Nanobody variants against a RelE/ParE family toxin

The target was a bacterial RelE/ParE family toxin from a type II toxin-antitoxin system.

Target sequence: MRIEIAPEAGSDLDEAFYFYEKQAPGLGRYFLNCLFADIDKLKRFAGIHAREQDIHRSLSDKFPFAIYYDIRNDLVTVLAVVDRRRDPDWIKQRLSH

Starting nanobody, numbered sequentially along the chain: EVQLVESGGGVVQPGRSLRLSCAASGFLVLIYSMHWVRQAPGKGLEWIGNINFQGDTNYNPSLKSLVTISRDDSTNTLYLQMNSLRAEDTAIYYCARGRGSGSDSSDLSLLDSWGKGTLVTVSS

The two are predicted to dock like this:
């Protein structure tokens, strides 16, 4: 099972890093370490038998974030990494494009 | 804002080893797929390899035994180690950032930010 991060999700992580790092030195690094651990778990726990593209949602263990991903041909693509406290309509719009 | 600066080039004797550095600013190298590409005089761009966000490396099969890509997340720096240098390794060496972090992203058209390159001349 391979993992990719789509450009938009890469930007999500980059933006979140600076948000947390501004609050305290080292907090942004801690955030990324936790989120990459959450993403890495998808190698083991993502469904590998999906025959169609599906959007799945995984919750970060340590941060109030959700990781949205799809699975196709043994590839997990992380589509978005978003704060779970955002308006559900905003999240739906983000994922529809 | 996004900036990539290569260093470590110069004139080197055949058979020697050389390590190139690429200092990045304005983004975190550990999030993206980071690439090395070279261009020999009078030739087109040749992809050397990449390192993805998980630390997995992929190499051009023709160069695989001669090069190693690594990164230092604490200094936000990408490295290219080249061994047993030959005259045909004379080239301008570029580092570049992939648009995403894909582990199989070897397509040069997907590289969105490039450094200005560092010249390596292998000559006796």
């Amino acid at each position: 099972m391979r993992i990719e991060i789509a450009p938009e999700a890469g930007s999500d992580l980059d933006e979140a890093f600076y948000f947390y790092e501004k609050q305290a030195p080292g907090l942004g690094r801690y955030f990324l370490n936790c989120l990459f651990a959450d993403i890495d778990k998808l190698k083991r726990f993502a469904g590998i038998h999906a025959r169609e593209q599906d959007i799945h949602r995984s919750l970060s263990d340590k941060f109030p974030f959700a990781i949205y991903y799809d699975i196709r041909n043994d590839l997990v693509t992380v589509l978005a990494v978003v704060d779970r406290r955002r308006d559900p309509d905003w999240i739906k719009q983000r994922l529809s494009h | 804002e996004v900036q990539l600066v290569e260093s470590g080039g110069g004139v080197v004797q055949p058979g020697r080893s050389l390590r190139l550095s690429c200092a990045a600013s304005g983004f975190l190298v550990l999030i993206y797929s980071m690439h090395w590409v070279r261009q020999a005089p009078g030739k087109g761009l040749e992809w050397i390899g990449n390192i993805n966000f998980q630390g997995d490396t992929n190499y051009n099969p023709s160069l695989k035994s001669l090069v190693t890509i690594s990164r230092d997340d604490s200094t936000n720096t990408l490295y290219l180690q080249m061994n047993s240098l030959r005259a045909e390794d004379t080239a301008i060496y570029y580092c570049a950032r992939g648009r995403g972090s894909g582990s199989d992203s070897s397509d040069l058209s997907l590289l969105d930010s490039w450094g200005k390159g560092t010249l390596v001349t292998v000559s006796s």

All structures and binding outcomes here were predicted from computed complexes, and none was measured.

Step 1 applied Ile31Asn/Phe53Ile/Gly102Lys to the starting nanobody, the initial reference. Ile31 in CDR1 had packed against target Gly10, Leu13 and Asp14, and Phe53 in CDR2 against target Ile3, Ile5, Phe36 and Ile39. Gly102 in CDR3 had grazed target Glu4. Predicted affinity decreased sharply, and no reliable pose emerged. A polar residue at 31 and a smaller one at 53 may both have eroded hydrophobic packing.

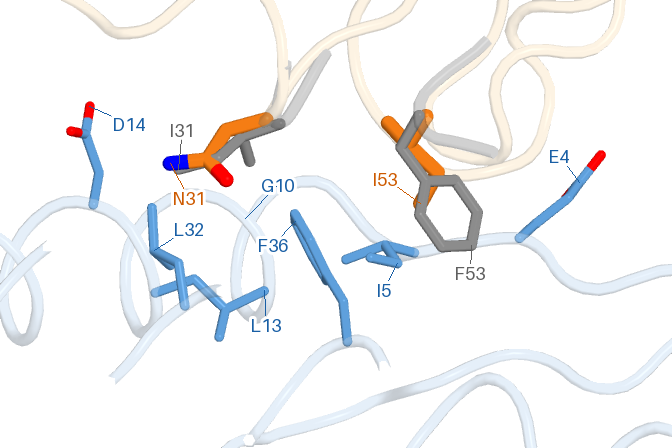
Ile31Asn/Phe53Ile laid onto the reference pose near target Ile5, Leu13 and Phe36, with old side chains gray, new ones orange and target residues blue. These views use one predicted model apiece and draw its polar contacts as dashes; the text follows the consensus of the predictions, so the two can differ.

Step 2 tried Phe27Asn/Tyr32Asn/Phe53Tyr. In CDR1, Phe27 had brushed target Asp14 and Tyr32 had hydrogen-bonded to it, while Phe53 lay on the hydrophobic patch around target Phe36. The variant was less likely to bind, by the model. Its placement was uncertain, so contacts could not explain the loss, though burying a hydroxyl at 53 may have been costly.

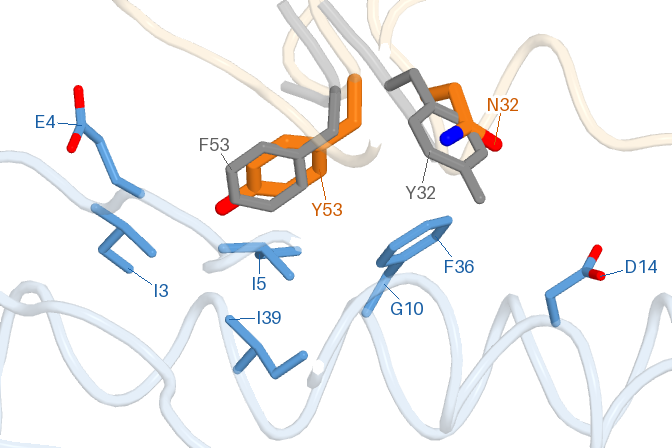
Phe53Tyr/Tyr32Asn with target Ile3, Ile5, Asp14 and Phe36.

Step 3 made three CDR1 swaps, Leu28Lys/Leu30Gln/Ile31Val. Along the target's helices, Leu28 had rested on Phe17, Leu30 on Leu32 and Phe36, and Ile31 on Gly10, Leu13 and Asp14. Predicted affinity was higher, and this became the reference. Gln30 hydrogen-bonded to target Arg29 while still packing against Phe36. Lys28 lay against target Phe17 and Tyr18 and made a backbone hydrogen bond to Asp14, although its charge came near Arg29. Val31 traded target Asp14 for Leu32, and binder Phe27 gained a backbone hydrogen bond to target Tyr18. The new polar contacts plausibly helped, but no single swap could be credited.

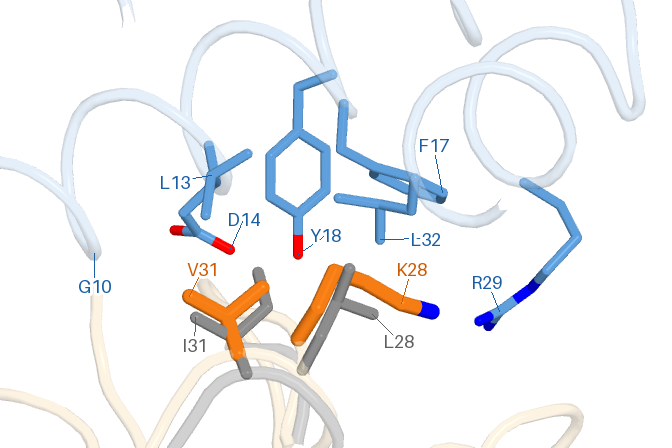
Ile31Val/Leu28Lys with target Leu13, Asp14, Phe17, Tyr18 and Arg29.

Step 4 was the single swap Val31Ile, where valine had touched target Gly10, Leu13 and Leu32. It was predicted to stabilize the complex and was carried forward. Ile31 kept those contacts and also reached target Asp14, to which binder Tyr32 again hydrogen-bonded. Isoleucine's extra carbon probably filled the space between the helices better, which suggests that the preceding gain had come despite the valine.

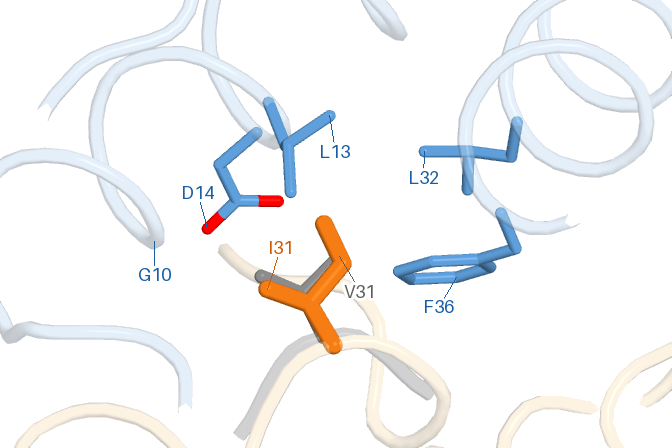
Val31Ile with target Gly10, Leu13, Asp14 and Leu32.

Step 5 introduced Phe53Trp/Gly100Tyr/Gly102Lys. Phe53 had covered its hydrophobic patch, while the CDR3 glycines had skimmed the target from Glu4 to Pro7. Predicted affinity was far lower. Trp53 kept the same partners, Tyr100 met target Pro7 and Lys102 met target Glu4. However, binder Ser101 lost its backbone pairing with target Ile5, and binder Ser103 its backbone hydrogen bond to target Glu4. The added bulk may have pushed CDR3 off the target's strand.

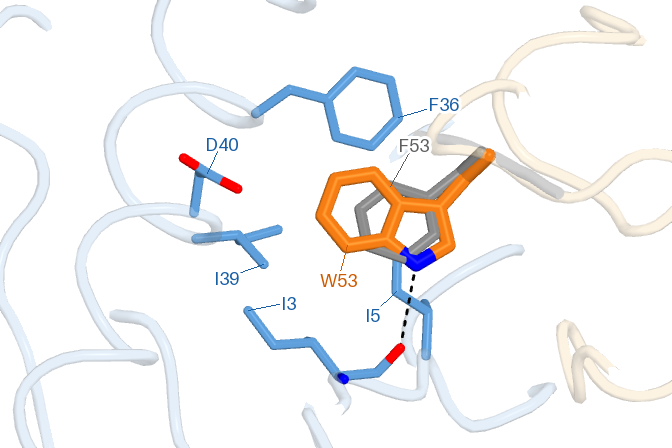
Phe53Trp with target Ile3, Ile5, Phe36 and Ile39.

Step 6 combined Phe27Arg/Phe53Gly/Arg99Ile. Phe27 had made a backbone hydrogen bond to target Tyr18, Phe53 had spanned the patch between the target's strand and helix, and Arg99 in CDR3 had leaned on target Pro7. The set was predicted to be strongly deleterious and gave no dependable pose. Glycine has no side chain, so the patch was presumably left uncovered, though the other swaps may have contributed.

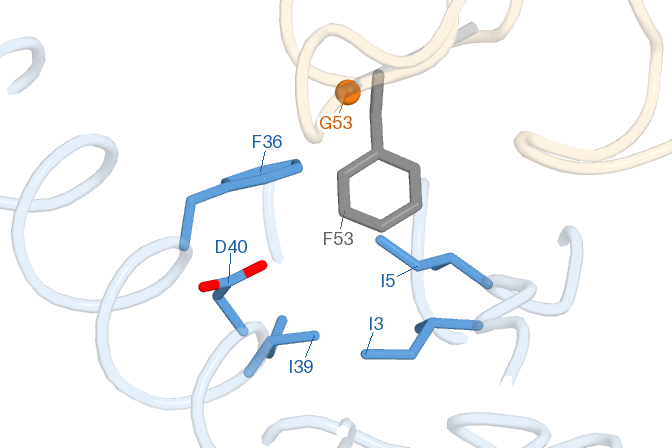
Phe53Gly with target Ile3, Ile5, Phe36 and Ile39.

Step 7 tested Lys28Ile/Ile31Val/Ser101Gln. Lys28 had contacted target Asp14, Phe17 and Leu32, Ile31 had sat between the target's helices, and Ser101 had paired backbone to backbone with target Ile5. By the model, this variant was much less likely to bind. Ile28 packed against target Phe17 and Tyr18, and Gln101 kept the pairing, but binder Val31 and Tyr32 both lost touch with target Asp14. Shortening residue 31 probably cost something, as step 4 implied, although the contacts did not clearly explain so large a drop.

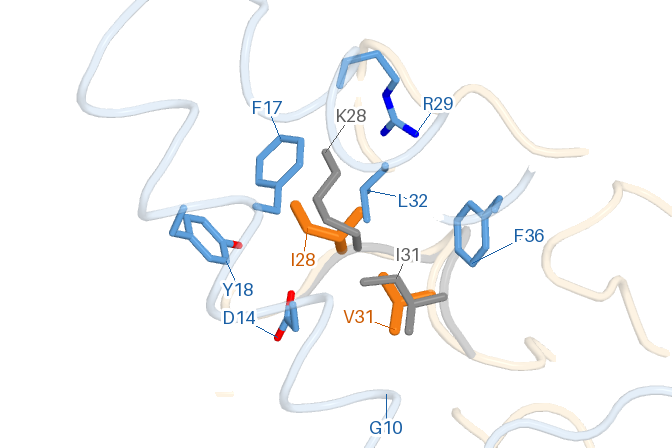
Ile31Val/Lys28Ile with target Asp14, Phe17, Tyr18 and Leu32.

Step 8 made Tyr32Arg/Gln54Glu/Ser101Tyr. Tyr32 had hydrogen-bonded to target Asp14, Gln54 in CDR2 to target Asp40, and Ser101 to the backbone of target Ile5. The swaps were predicted to destabilize the complex greatly, and the binder could not be placed with confidence. Glu54 may have been repelled by target Asp40, and a tyrosine at 101 may have crowded the strand.

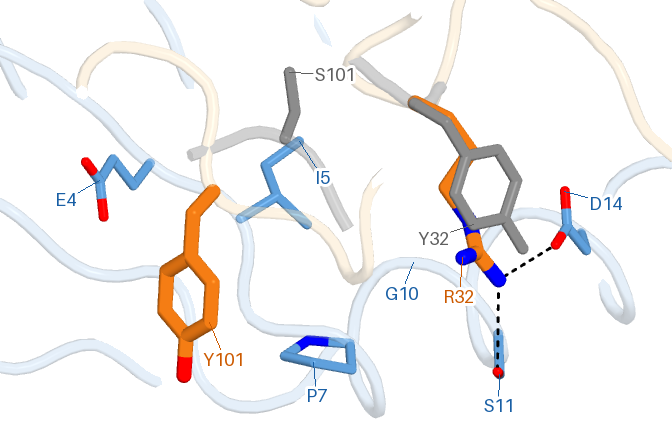
Ser101Tyr/Tyr32Arg with target Glu4, Ile5, Gly10 and Asp14.

Step 9 tried Tyr32Phe/Gly100Tyr/Ser101Met. Tyr32 had engaged target Asp14, Gly100 had lightly touched target Ile5, Ala6 and Pro7, and Ser101 had lain against target Ile5. Predicted affinity decreased steeply, with no trustworthy pose to inspect. Phenylalanine lacks tyrosine's hydrogen-bonding hydroxyl, but an equally plausible cause was the arrival of large side chains where CDR3 ran close to the target's backbone.

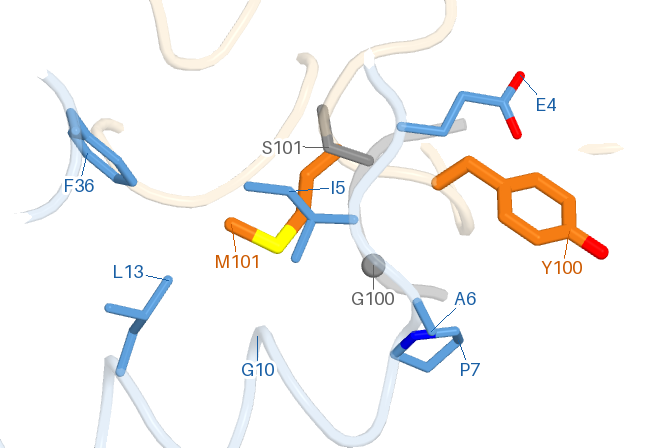
Ser101Met/Gly100Tyr with target Glu4, Ile5, Ala6 and Pro7.

Step 10 introduced Phe27Tyr/Lys28Ile/Gly102Ile. Phe27 had made its backbone hydrogen bond to target Tyr18, Lys28 had lain on target Phe17 and Leu32 near Arg29, and Gly102 had grazed target Glu4 and Ile5. Predicted affinity increased, making this the reference. Tyr27 kept the backbone bond, Ile28 packed against target Phe17 and Tyr18, and Ile102 only brushed target Glu4. Binder Tyr32 shifted from target Asp14 to Gly10, so its hydrogen bond appeared dispensable. A nonpolar residue at 28 may have suited the aromatic rings while removing repulsion from target Arg29. That swap had also been part of step 7, however, and was never tested alone.

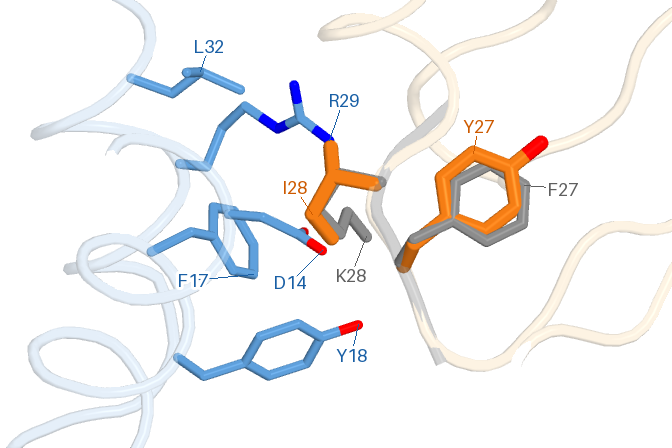
Lys28Ile/Phe27Tyr with target Asp14, Phe17, Tyr18 and Arg29.

Step 11 placed Gly26Asp/Ile28Glu/Ile31Glu in CDR1. Gly26 had skimmed target Asp14 and Tyr18, Ile28 had rested on target Phe17 and Tyr18, and Ile31 on target Gly10, Leu13, Asp14 and Leu32. The combination was predicted to be highly deleterious, and no convincing pose was found. Carboxylates are costly to bury against hydrophobic residues, and target Asp14 probably repelled them as well.

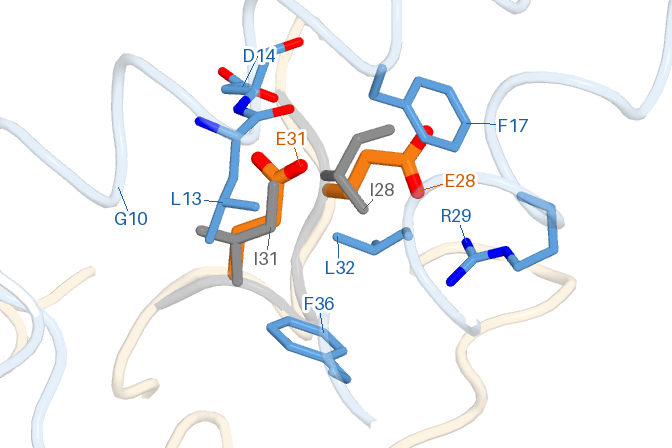
Ile31Glu/Ile28Glu laid onto the reference pose near target Leu13, Asp14, Phe17 and Leu32.

Step 12 combined Phe53Ile/Ile102His/Ser103Ile. Phe53 had occupied its patch, Ile102 had made slight contact with target Glu4, and Ser103 had hydrogen-bonded to target Arg2 and Glu4. Predicted affinity was much lower, and the pose was unresolved. An isoleucine side chain offers neither serine's hydroxyl nor phenylalanine's broad ring, so either loss could have mattered.

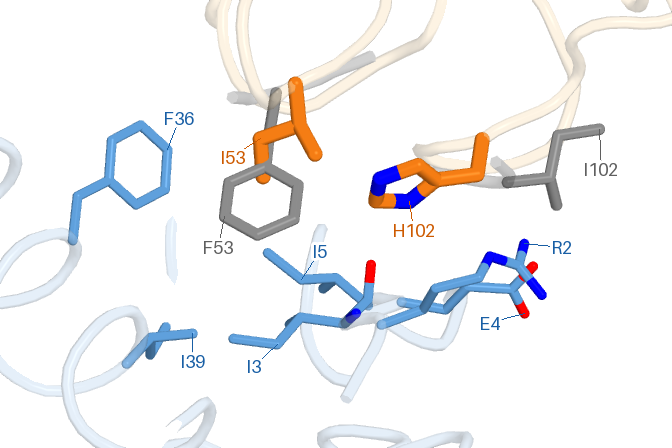
Phe53Ile/Ile102His with target Ile3, Glu4, Ile5 and Phe36.

Step 13 tested Tyr27Ser/Gly100Ile/Ser101Tyr. Tyr27 had made a backbone hydrogen bond to target Tyr18, while Gly100 and Ser101 had run alongside target Ile5. The model made binding far less likely and settled on no clear arrangement. As in step 9, enlarging both small CDR3 residues may have prevented the close approach that backbone pairing requires.

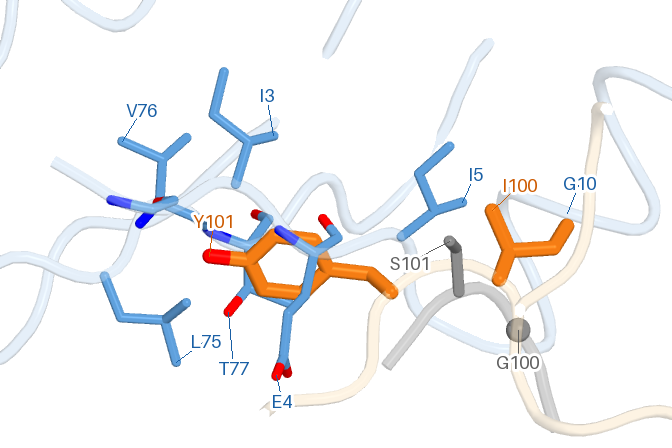
Ser101Tyr/Gly100Ile laid onto the reference pose near target Ile3, Glu4, Ile5 and Val76.

Step 14 made Ile28Pro/Ile31Val/Gln54Glu. Ile28 had formed a backbone hydrogen bond to target Asp14, Ile31 had packed against that same residue, and Gln54 had lightly touched target Ile3, Asp40 and Lys43. This was predicted to destabilize the complex severely. Pro28 still lay on the target's aromatic rings but, having no amide hydrogen, lost the backbone bond. Val31 again fell short of target Asp14. Glu54 formed a salt bridge with target Lys43 but also approached Asp40, whose like charge may have cancelled the benefit.

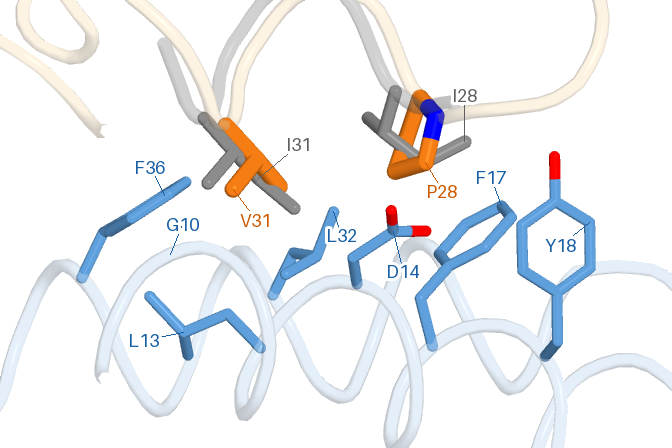
Ile31Val/Ile28Pro with target Leu13, Asp14, Phe17 and Tyr18.

Step 15 tried Tyr27Leu/Gly100Ala/Ser101Ala. Tyr27 had held target Tyr18 through a backbone bond, Gly100 had skimmed target Ile5 to Pro7, and Ser101 had paired with target Ile5. Predicted affinity decreased greatly. Both alanines packed against target Ile5, yet the backbone pairing vanished, binder Ser103 lost much of its hold on target Arg2 and Glu4, and Leu27 scarcely reached target Tyr18. Even small changes here may have pulled CDR3 out of line with the strand.

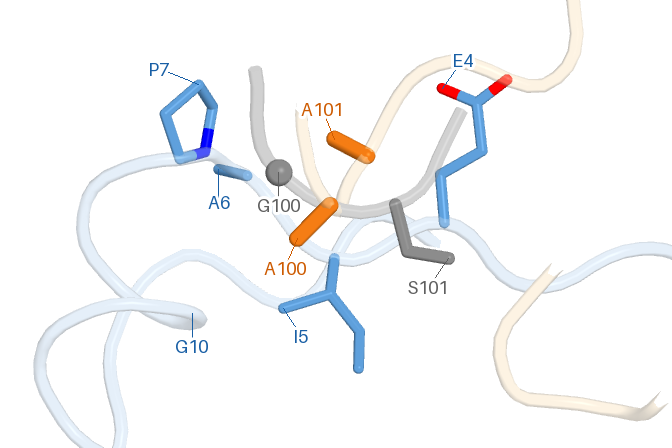
Ser101Ala/Gly100Ala with target Glu4, Ile5, Ala6 and Pro7.

Step 16 introduced Tyr27Phe/Tyr32His/Ser101Glu. The old residues had contacted target Tyr18, Gly10 and Ile5, respectively. Predicted affinity was lower. Phe27 kept the backbone bond and His32 added a hydrogen bond to target Asp14, but Glu101 found no lasting contact, and binder Ser103 lost its hydrogen bonds to target Arg2 and Glu4. The loosened CDR3 apparently outweighed anything gained in CDR1.

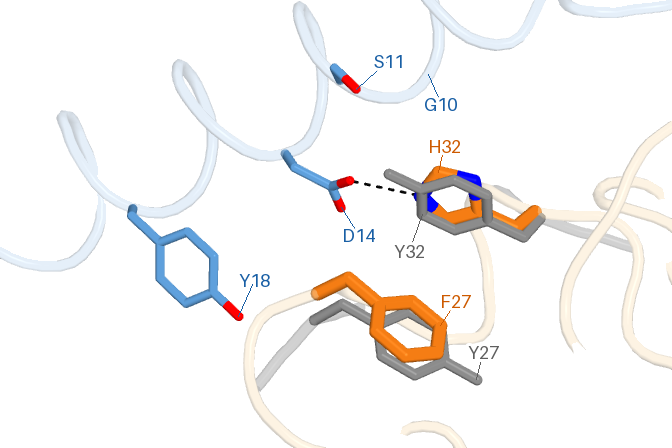
Tyr32His/Tyr27Phe with target Gly10, Ser11, Asp14 and Tyr18.

Step 17 combined Gly26Ile/Arg99Tyr/Gly100Glu. Each old residue had made only glancing contact, Gly26 with target Asp14 and Tyr18, and the others around target Ile5 and Pro7. The swaps were predicted to be strongly deleterious. Ile26 hardly touched the target and Tyr99 packed against target Pro7, while Glu100 came near target Glu4 and binder Ser101 lost its grip on target Ile5. Both charge and bulk at 100 could have displaced the loop.

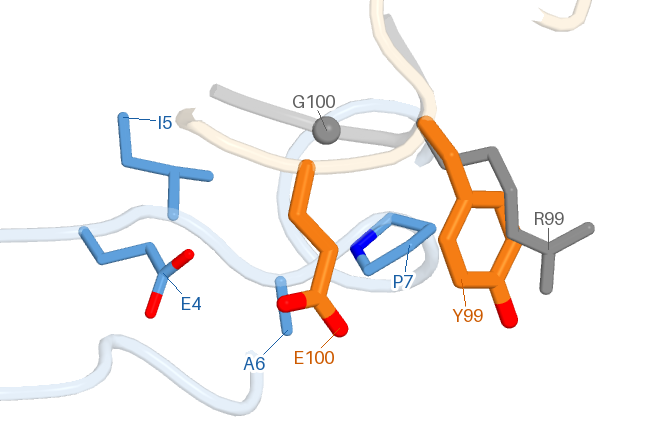
Gly100Glu/Arg99Tyr with target Glu4, Ile5, Ala6 and Pro7.

Step 18 tested Ile28Glu/Gln54Trp/Ser103Tyr. Ile28 had packed against target Phe17 and Tyr18, Gln54 had brushed target Ile3, Asp40 and Lys43, and Ser103 had hydrogen-bonded to target Arg2 and Glu4. The variant was far less likely to bind, by the model, and had no reliable pose. An acid near target Asp14 may have been repelled, and the large rings at 54 and 103 may not have fitted.

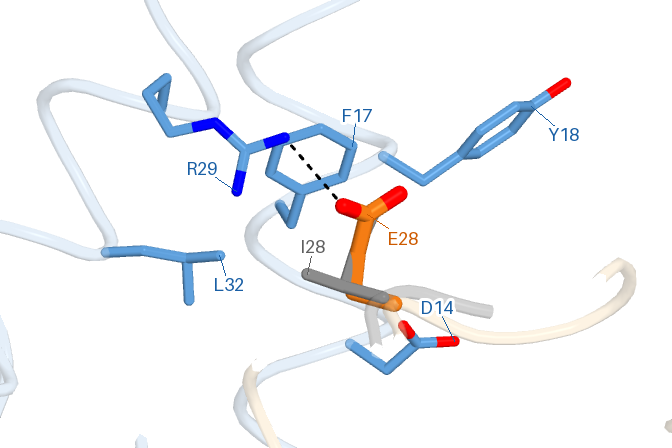
Ile28Glu with target Asp14, Phe17, Tyr18 and Arg29.

The best design overall was the reference from step 10, which differed from the start by Phe27Tyr/Leu28Ile/Leu30Gln/Gly102Ile. Its predicted affinity was far higher than the starting nanobody's, and its interface was modelled with confidence.

Final sequence: EVQLVESGGGVVQPGRSLRLSCAASGYIVQIYSMHWVRQAPGKGLEWIGNINFQGDTNYNPSLKSLVTISRDDSTNTLYLQMNSLRAEDTAIYYCARGRGSISDSSDLSLLDSWGKGTLVTVSS

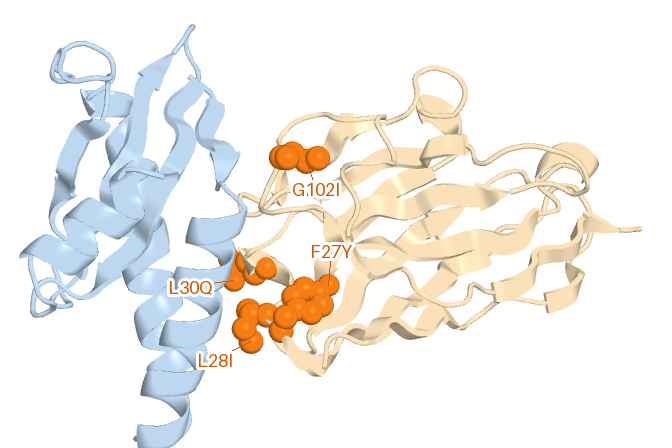
The whole final complex, with the target pale blue, the binder pale orange and side chains that differ from the start as orange spheres.

On the target's helices, the predictions favored a largely nonpolar CDR1. The clearest preference, and the only one isolated by a single swap, was isoleucine over valine at binder position 31, against target Gly10, Leu13, Asp14 and Leu32. The favored design also set Ile28 on target Phe17 and Tyr18, with its backbone bonded to Asp14, and used Gln30 to reach target Arg29 while covering Phe36. Either phenylalanine or tyrosine at 27 supported the backbone bond to target Tyr18. In CDR2, the predictions favored Phe53 on target Ile3, Ile5, Phe36 and Ile39. Along the target's strand, they favored Gly100 and Ser101 for backbone pairing with target Ile5, and Ser103 for hydrogen bonds to target Arg2 and Glu4, while position 102 accepted isoleucine.

The predictions disfavored variants carrying acids at binder positions 28, 31, 54, 100 or 101, proline at 28, any tested replacement of Phe53, or larger side chains at 100, 101 and 103. These swaps came in combinations, so their individual costs remained uncertain. Across the series, new side-chain packing never made up for losing the backbone pairing between CDR3 and the target's strand.